# Binding TusB: a strand edge and its flanking helices

The sulfurtransferase complex subunit TusB, from Oceanospirillaceae, poses a mixed chemical problem. A strand offers backbone groups that need precisely placed hydrogen-bond partners, while the helices and loops around it mingle nonpolar side chains with charged ones. A binder must cover the greasy surface without leaving buried polar groups unsatisfied.

Target sequence: MSNETLHILSKGPGSADLFSKCLMTLNENDHLLLIEDGVYWATKGVAEALDSIPCSVSLLKADLEARGVSNTLGNVVDDNEFVNLTANYKRSISWF

Starting minibinder, 92 residues: DRFVEEVIRELGLSEEEAEFARKLYRYIRESASSEEVRELLERDPGLREALKVIVVLEVPKEVVEFARATPEGRELYRRLYIAFTKYFRVSQ

Computed backbone of the complex, before any changes:
């Protein structure tokens, strides 16, 4: 993966405008990391929103556990992978 | 800064952890205010229009060295990175 931009999104389905703006910036060399309430985007009932995303999507394990969320679309990443993501992409953009 | 010292006190960080927190805080602040980030925001109308974003450049090895050593360090890094980036969110 060519590791351009790490996108970190912390807002859930209640913030559809922010999500839409984030999606418009995604490229195939990027990575979308869902944290906090953002993990709800990957749940059944709303996960269709992820169908058009051109890059990898990951969910922070700590936030899934805190919310009792399982059976999501995307890769679950722990704190080690969080460190790696912030240190291995040219930049990160946090969507709060 | 006052914010990072409040975080250090609130979390009861050791001297080593506090030094790490200050280093990460300074890097995020300097990165988000850098010329490179300013130019990126000027070139990308979508990012400029978002008004709720913060951009941080690739975190250097020396900054993450503490975090890679232990699970506790990795958890602290994550918590601090998120807290500091929320604090430094920029309006465009």
């Amino acid at each position: 993966m060519s590791n351009e931009t790490l996108h970190i999104l912390s807002k859930g389905p209640g913030s559809a405008d922010l999500f839409s703006k984030c999606l418009m910036t995604l490229n195939e060399n990027d990575h979308l990391l869902l944290i906090e309430d953002g993990v709800y985007w990957a749940t059944k009932g709303v996960a269709e929103a992820l169908d058009s995303i051109p890059c990898s999507v990951s969910l922070l394990k700590a936030d899934l556990e805190a919310r009792g969320v399982s059976n999501t679309l995307g890769n679950v990443v722990d704190d080690n992978e969080f460190v790696n993501l912030t240190a291995n992409y040219k930049r990160s953009i946090s969507w709060f | 800064d006052r914010f990072v010292e409040e975080v250090i006190r609130e979390l009861g960080l050791s001297e080593e952890e506090a030094e790490f927190a200050r280093k990460l805080y300074r890097y995020i602040r300097e990165s988000a205010s850098s010329e490179e980030v300013r130019e990126l925001l000027e070139r990308d109308p979508g990012l400029r229009e978002a008004l709720k974003v913060i951009v941080v450049l690739e975190v250097p090895k020396e900054v993450v060295e503490f975090a890679r050593a232990t699970p506790e360090g990795r958890e602290l890094y994550r918590r601090l990175y998120i807290a500091f980036t929320k604090y430094f969110r920029v309006s465009q």

All structures here are computed, and every verdict on binding is a prediction drawn from a modelled interface, with nothing measured.

At the start, the binder's strand pairs with target Ser92 and Ser94, and its fifth and sixth helices lie against the target helix bearing Phe82, Val83 and Thr86. Each step mutates the current lead, meaning the best binder so far.

## Step 1: K86R

The K86R mutant looks like a wash in predicted binding. Binder Lys86, in the sixth helix, forms a salt bridge with target Glu36 and rests against target Phe96. Arginine, also long and positive, does both jobs. Binder Leu47 additionally meets target Thr25, without evident benefit, and the starting design remains the current lead.

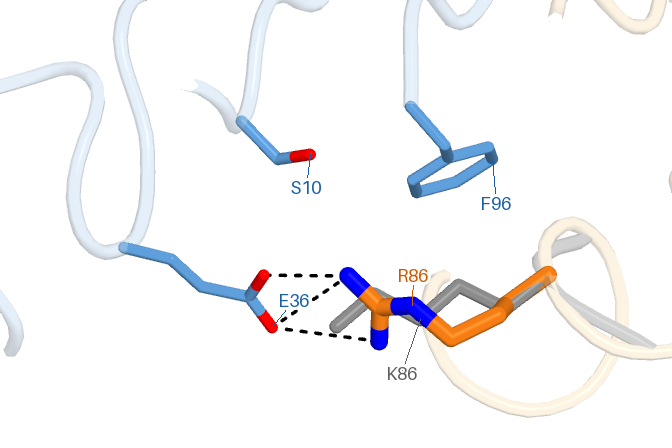
K86R beside target Ser10, Glu36 and Phe96, with the old side chain gray, the new one orange and target residues blue. The close-ups each come from a single predicted structure, whose polar contacts are dashed; some don't hold up in repeat predictions, and the text doesn't count them.

## Step 2: K52N and E75R

On the matter of K52N and E75R, predicted binding improves. Binder loop position 52 keeps its backbone hydrogen bond to target Phe96. In the sixth helix, binder Glu75 sits near another negative charge, target Asp79, whereas arginine just grazes that residue. Relief of repulsion is a plausible explanation, although neither mutation is tested alone. Both carry forward.

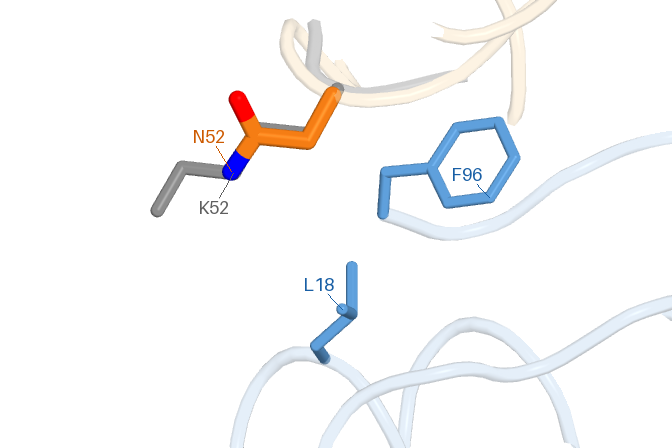
K52N with target Leu18 and Phe96.

## Step 3: E49R and R89H

Here E49R and R89H are being evaluated, and the resulting binder is predicted to be about as tight as the current lead. Binder Glu49, in the fourth helix, only brushes target Lys21, and arginine finds no lasting partner. In the sixth helix, binder His89 lies against target Phe96 as Arg89 does. Little changes hands, and neither mutation is kept.

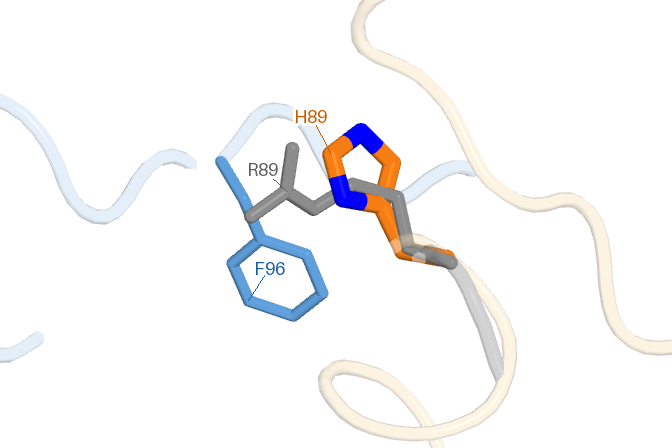
R89H next to target Phe96.

## Step 4: R68D and Y81V

The mutant with R68D and Y81V looks like a setback in predicted binding. Binder Arg68, in the fifth helix, leans on target Val83 and hydrogen-bonds to target Asn84, while the shorter aspartate hardly reaches the surface. Binder Tyr81, in the sixth, covers target Phe82 and Thr86 and hydrogen-bonds to target Ser92. Valine retains only the Phe82 contact.

Binder Val59 also loses its backbone bond to target Thr86. Either shortened side chain could be responsible, and both mutations are dropped.

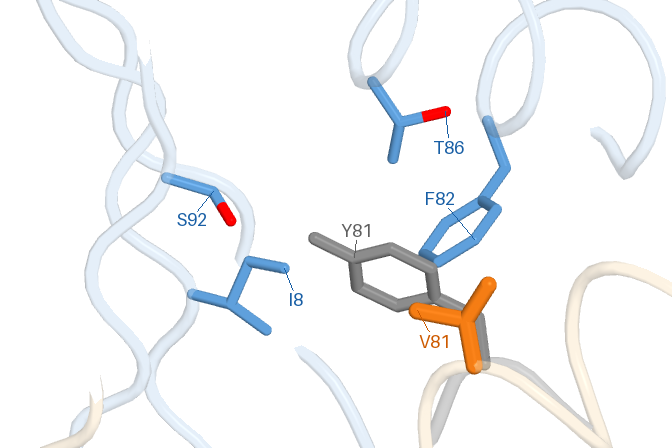
Y81V among target Ile8, Phe82, Thr86 and Ser92.

## Step 5: R74T and Y81L

With R74T and Y81L, predicted binding suffers badly. Binder Arg74, in the sixth helix, spans target Asp79, Asn80 and Val83, and threonine misses the last. Leucine at binder position 81 still meets target Phe82 but gives up target Thr86 and Ser92.

The binder's loop loosens too: its Glu58 leaves target Ala87 and Tyr89, and its Val59 loses the backbone bond, though its Ala67 gains target Val83. Two losses involving aliphatic replacements suggest that the ring at 81 matters, but neither isolates it. The current lead stands.

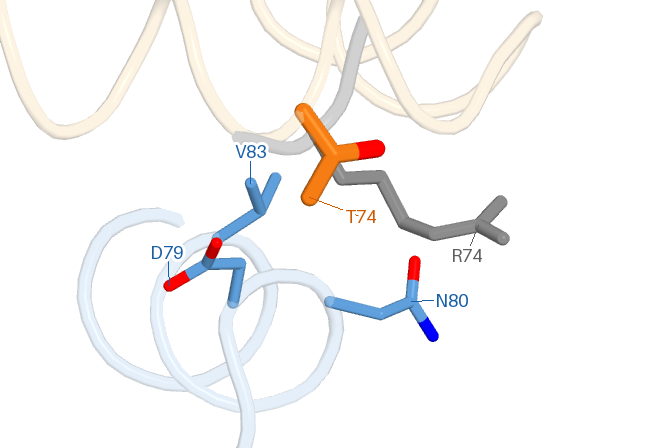
R74T with target Asp79, Asn80 and Val83.

## Step 6: R78V

The mutation under evaluation is R78V, and the result is expected to bind about as tightly as the current lead. Binder Arg78, in the sixth helix, touches target Leu60 and Phe82 and forms a salt bridge with target Asp79. Valine stays against target Asp79 and Phe82 but cannot pair charges. Binder Arg75 takes over the salt bridge, which may compensate, even as binder Arg74 and Ile82 lose some packing. Arg78 stays.

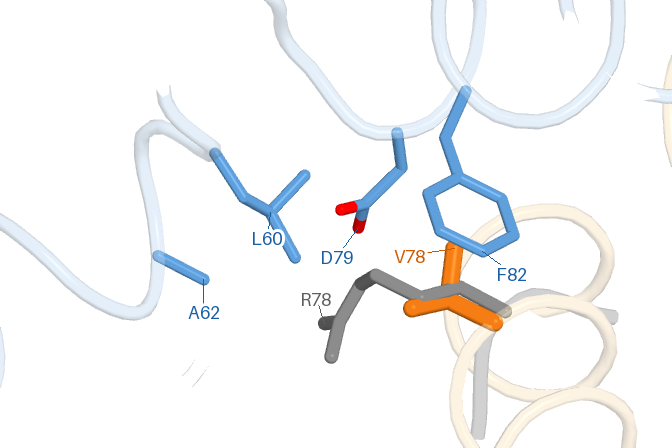
R78V with target Leu60, Ala62, Asp79 and Phe82.

## Step 7: L57M and V59A

The mutant with L57M and V59A looks like a move backward in modelled affinity. Binder Leu57, on the strand, skims target Lys90 and Arg91. Binder Val59, in the following loop, holds target Thr86 through packing and a backbone hydrogen bond. Neither replacement keeps a stable contact.

Despite some new packing elsewhere, binder Asn52 and Ile54 lose their backbone bonds to target Phe96 and Ser94. Side-chain changes at one end of the strand apparently disturb pairing at the other. Neither mutation is kept.

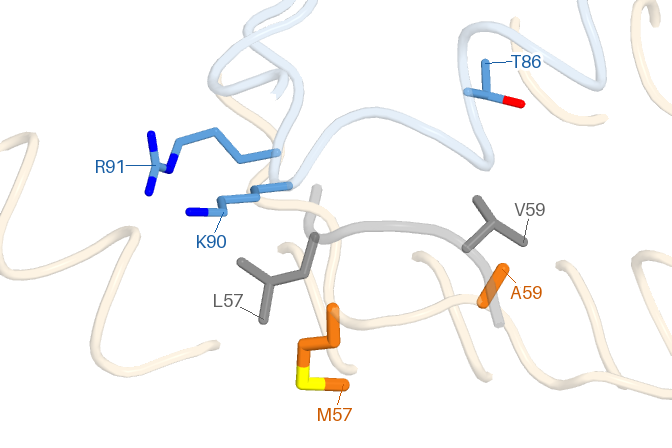
V59A and L57M with target Thr86, Lys90 and Arg91.

## Step 8: Y77F and K86H

As for Y77F and K86H, predicted binding falls sharply. Both lie in the sixth helix. Binder Phe77 preserves tyrosine's packing against target Phe82, Val83 and Thr86 but lacks the hydroxyl that bonds to that threonine. Binder His86, shorter than lysine and usually neutral, keeps target Phe96 but loses the salt bridge to target Glu36. Binder Thr85 also slips off target Phe96.

Two polar links vanish together, so their costs cannot be separated. The pair is discarded.

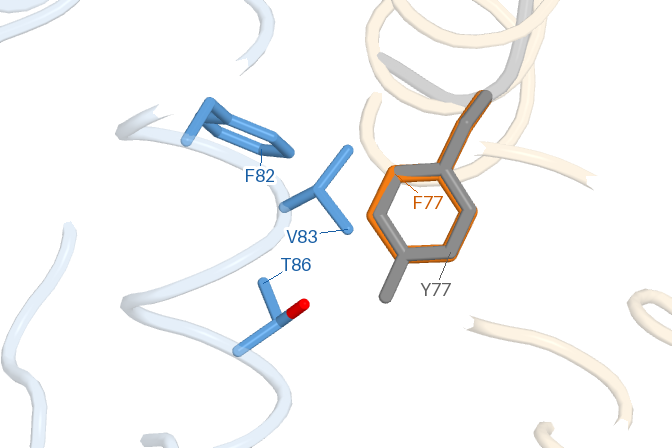
Y77F with target Phe82, Val83 and Thr86.

## Step 9: G46I

Here G46I is being evaluated, and the resulting binder is predicted to be tighter than the current lead. Binder Gly46, in the fourth helix, has no side chain and no persistent target contact. Isoleucine reaches target Lys21, Met24 and Thr25. The gain probably comes from burying the nonpolar parts of this helical patch, and replacing a flexible glycine may also steady the binder's helix. G46I joins the current lead.

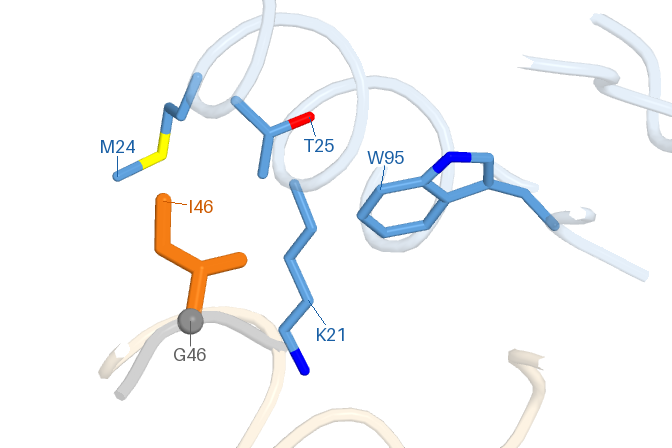
G46I with target Lys21, Met24, Thr25 and Trp95.

## Step 10: N52Q and Y81F

The mutant with N52Q and Y81F looks like a tie in predicted affinity. Binder Gln52 loses the loop's backbone bond to target Phe96, while binder Val53 picks up target Ile93. Binder Phe81 cannot hydrogen-bond to target Ser92, yet unlike valine or leucine it covers both target Phe82 and Thr86. This suggests that the ring matters more than its hydroxyl. Neither mutation is adopted.

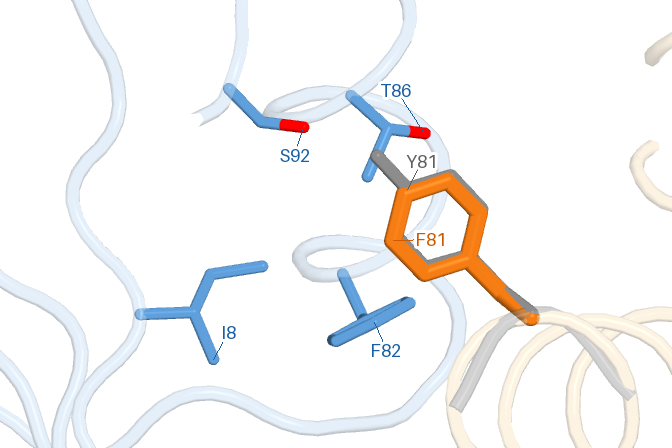
Y81F with target Ile8, Phe82, Thr86 and Ser92.

## Step 11: I54T and Y81F

On the matter of I54T and Y81F, predicted binding is essentially unaffected. Threonine at binder strand position 54 gives up isoleucine's contact with target Phe96 but keeps the backbone bond to target Ser94, perhaps because both are beta-branched and suit a strand. Binder Phe81 again preserves the ring's packing without the hydrogen bond. The current lead is unchanged.

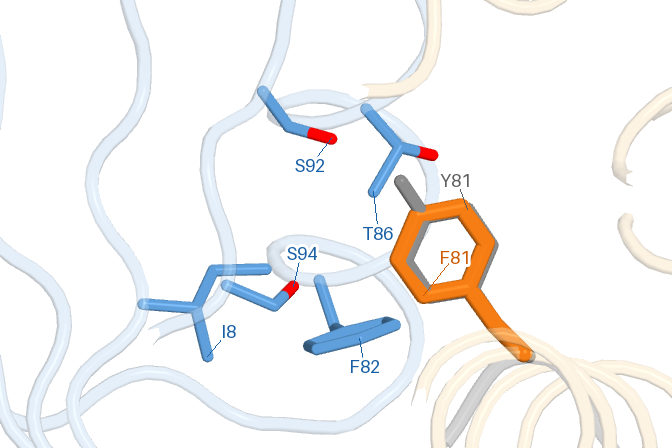
Y81F with target Ile8, Phe82, Thr86, Ser92 and Ser94.

## Step 12: R68E

The mutation under evaluation is R68E, and its modelled affinity roughly matches that of the current lead. Binder Arg68 packs against target Val83 and hydrogen-bonds to target Asn84, whereas glutamate only grazes them. Those contacts therefore seem dispensable. This points toward Y81V as the cause of the loss in step 4, though glutamate and aspartate need not behave alike. Arg68 stays.

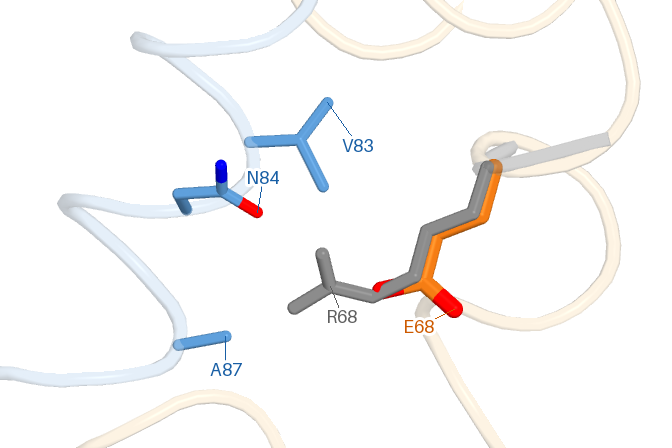
R68E with target Val83, Asn84 and Ala87.

## Step 13: I82K

The I82K mutant looks like an even trade in predicted binding. Binder Ile82, in the sixth helix, sits against target Ile35 and Phe82. Lysine keeps the first contact and forms salt bridges with target Glu36 and Asp63. Meanwhile, binder Lys86 loses its own bridge to target Glu36, and binder Tyr81 its bond to target Ser92. Gains and losses plausibly cancel, and I82K is not kept.

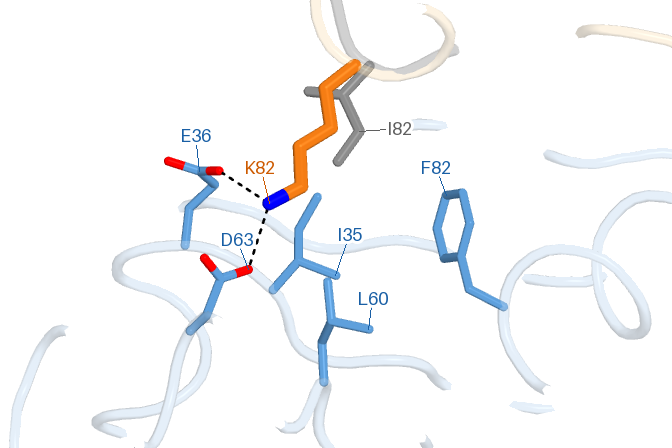
I82K with target Ile35, Glu36, Leu60, Asp63 and Phe82.

## Step 14: V55Q and A67I

With V55Q and A67I, predicted binding suffers. Binder Val55, on the strand, makes a nonpolar contact with target Ile93, while glutamine instead hydrogen-bonds to the backbone of target Lys90. In the fifth helix, binder Ile67 presses on target Val83, which alanine scarcely reaches.

Binder Asn52 and Ile54 lose their backbone bonds, and binder Val53 leaves target Trp95, as in step 7. Disturbed strand pairing seems to outweigh the new contacts, which include a salt bridge from binder Glu49 to target Lys21. Both mutations are dropped.

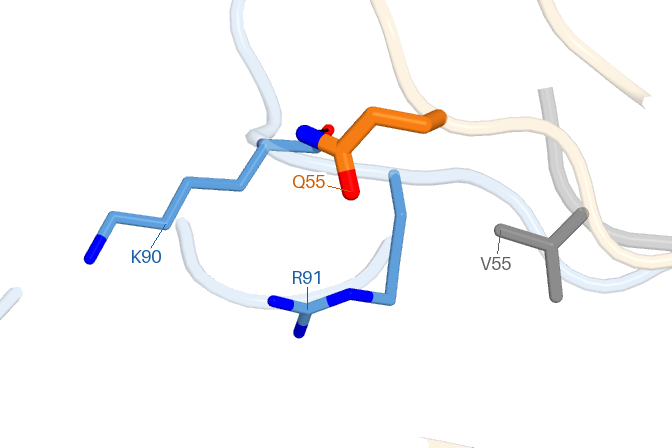
V55Q with target Lys90 and Arg91, with the old binder superimposed on the new pose.

## Step 15: E58Y and K86R

Here E58Y and K86R are being evaluated, and the resulting binder is predicted to be about as tight as the current lead. Binder Glu58, in the loop after the strand, touches target Ala87, Tyr89 and Lys90. Tyrosine keeps only the last of these, including its backbone hydrogen bond. Binder Arg86 again stands in for lysine at target Glu36 and Phe96. Neither mutation carries forward.

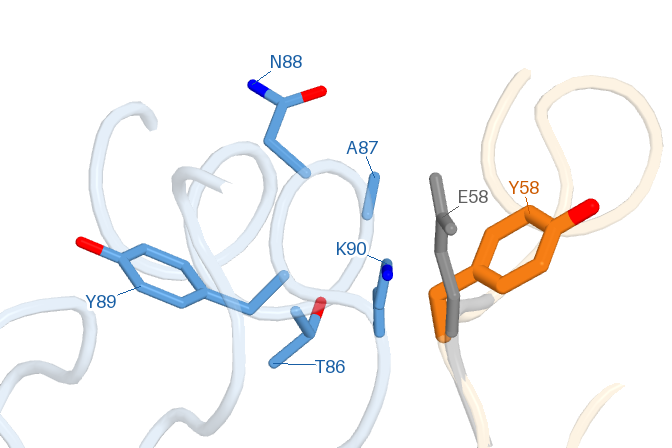
E58Y with target Thr86, Ala87, Asn88, Tyr89 and Lys90.

## Step 16: E58A and Y81F

The mutant with E58A and Y81F looks like a wash in modelled affinity. Binder Ala58 loses target Ala87 and Tyr89 but retains the packing and backbone bond with target Lys90, suggesting that this position works chiefly through its main chain. Binder Phe81 still covers target Phe82 and Thr86, and binder Val53 gains target Ile93. The current lead stands.

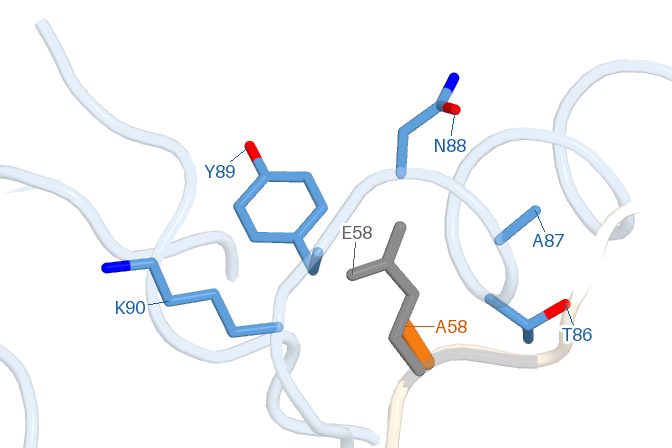
E58A with target Thr86, Ala87, Asn88, Tyr89 and Lys90.

## What TusB wants from a binder

The design with the best predicted binding carries K52N, E75R and G46I.

Final sequence: DRFVEEVIRELGLSEEEAEFARKLYRYIRESASSEEVRELLERDPILREALNVIVVLEVPKEVVEFARATPEGRRLYRRLYIAFTKYFRVSQ

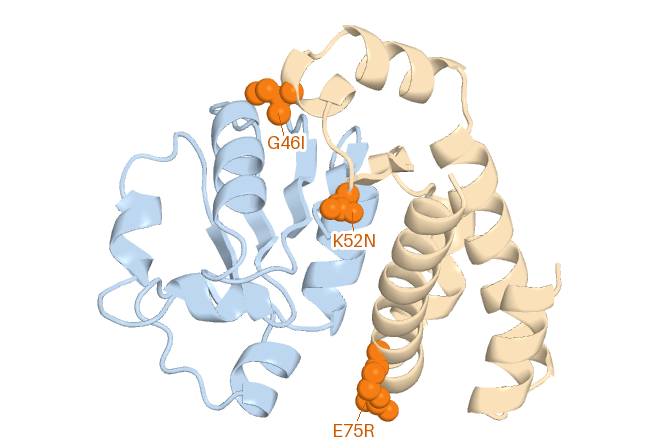
The final complex, with the target pale blue, the binder pale orange and side chains that differ from the start as orange spheres.

The predictions favor intact backbone pairing from binder positions 52, 54, 56, 58 and 59 to target Phe96, Ser94, Ser92, Lys90 and Thr86, respectively. Valines at binder positions 55 and 59 appear to support it, while 54 and 58 tolerate other side chains.

Around the strand, they favor a hydrophobic side chain at binder position 46, the only gain traced to a single mutation, and an aromatic ring at 81. They also favor positive partners for target Glu36 and Asp79, supplied here by binder Lys86 and Arg78, although neighbors can take over. Binder Tyr77 is best retained, with the caveat that its hydroxyl is never tested alone.

Judging from paired mutations, the things to avoid in the binder are a negative charge at 75, valine or leucine at 81, the joint loss of polar links at 77 and 86, and changes that pull the strand from its partner.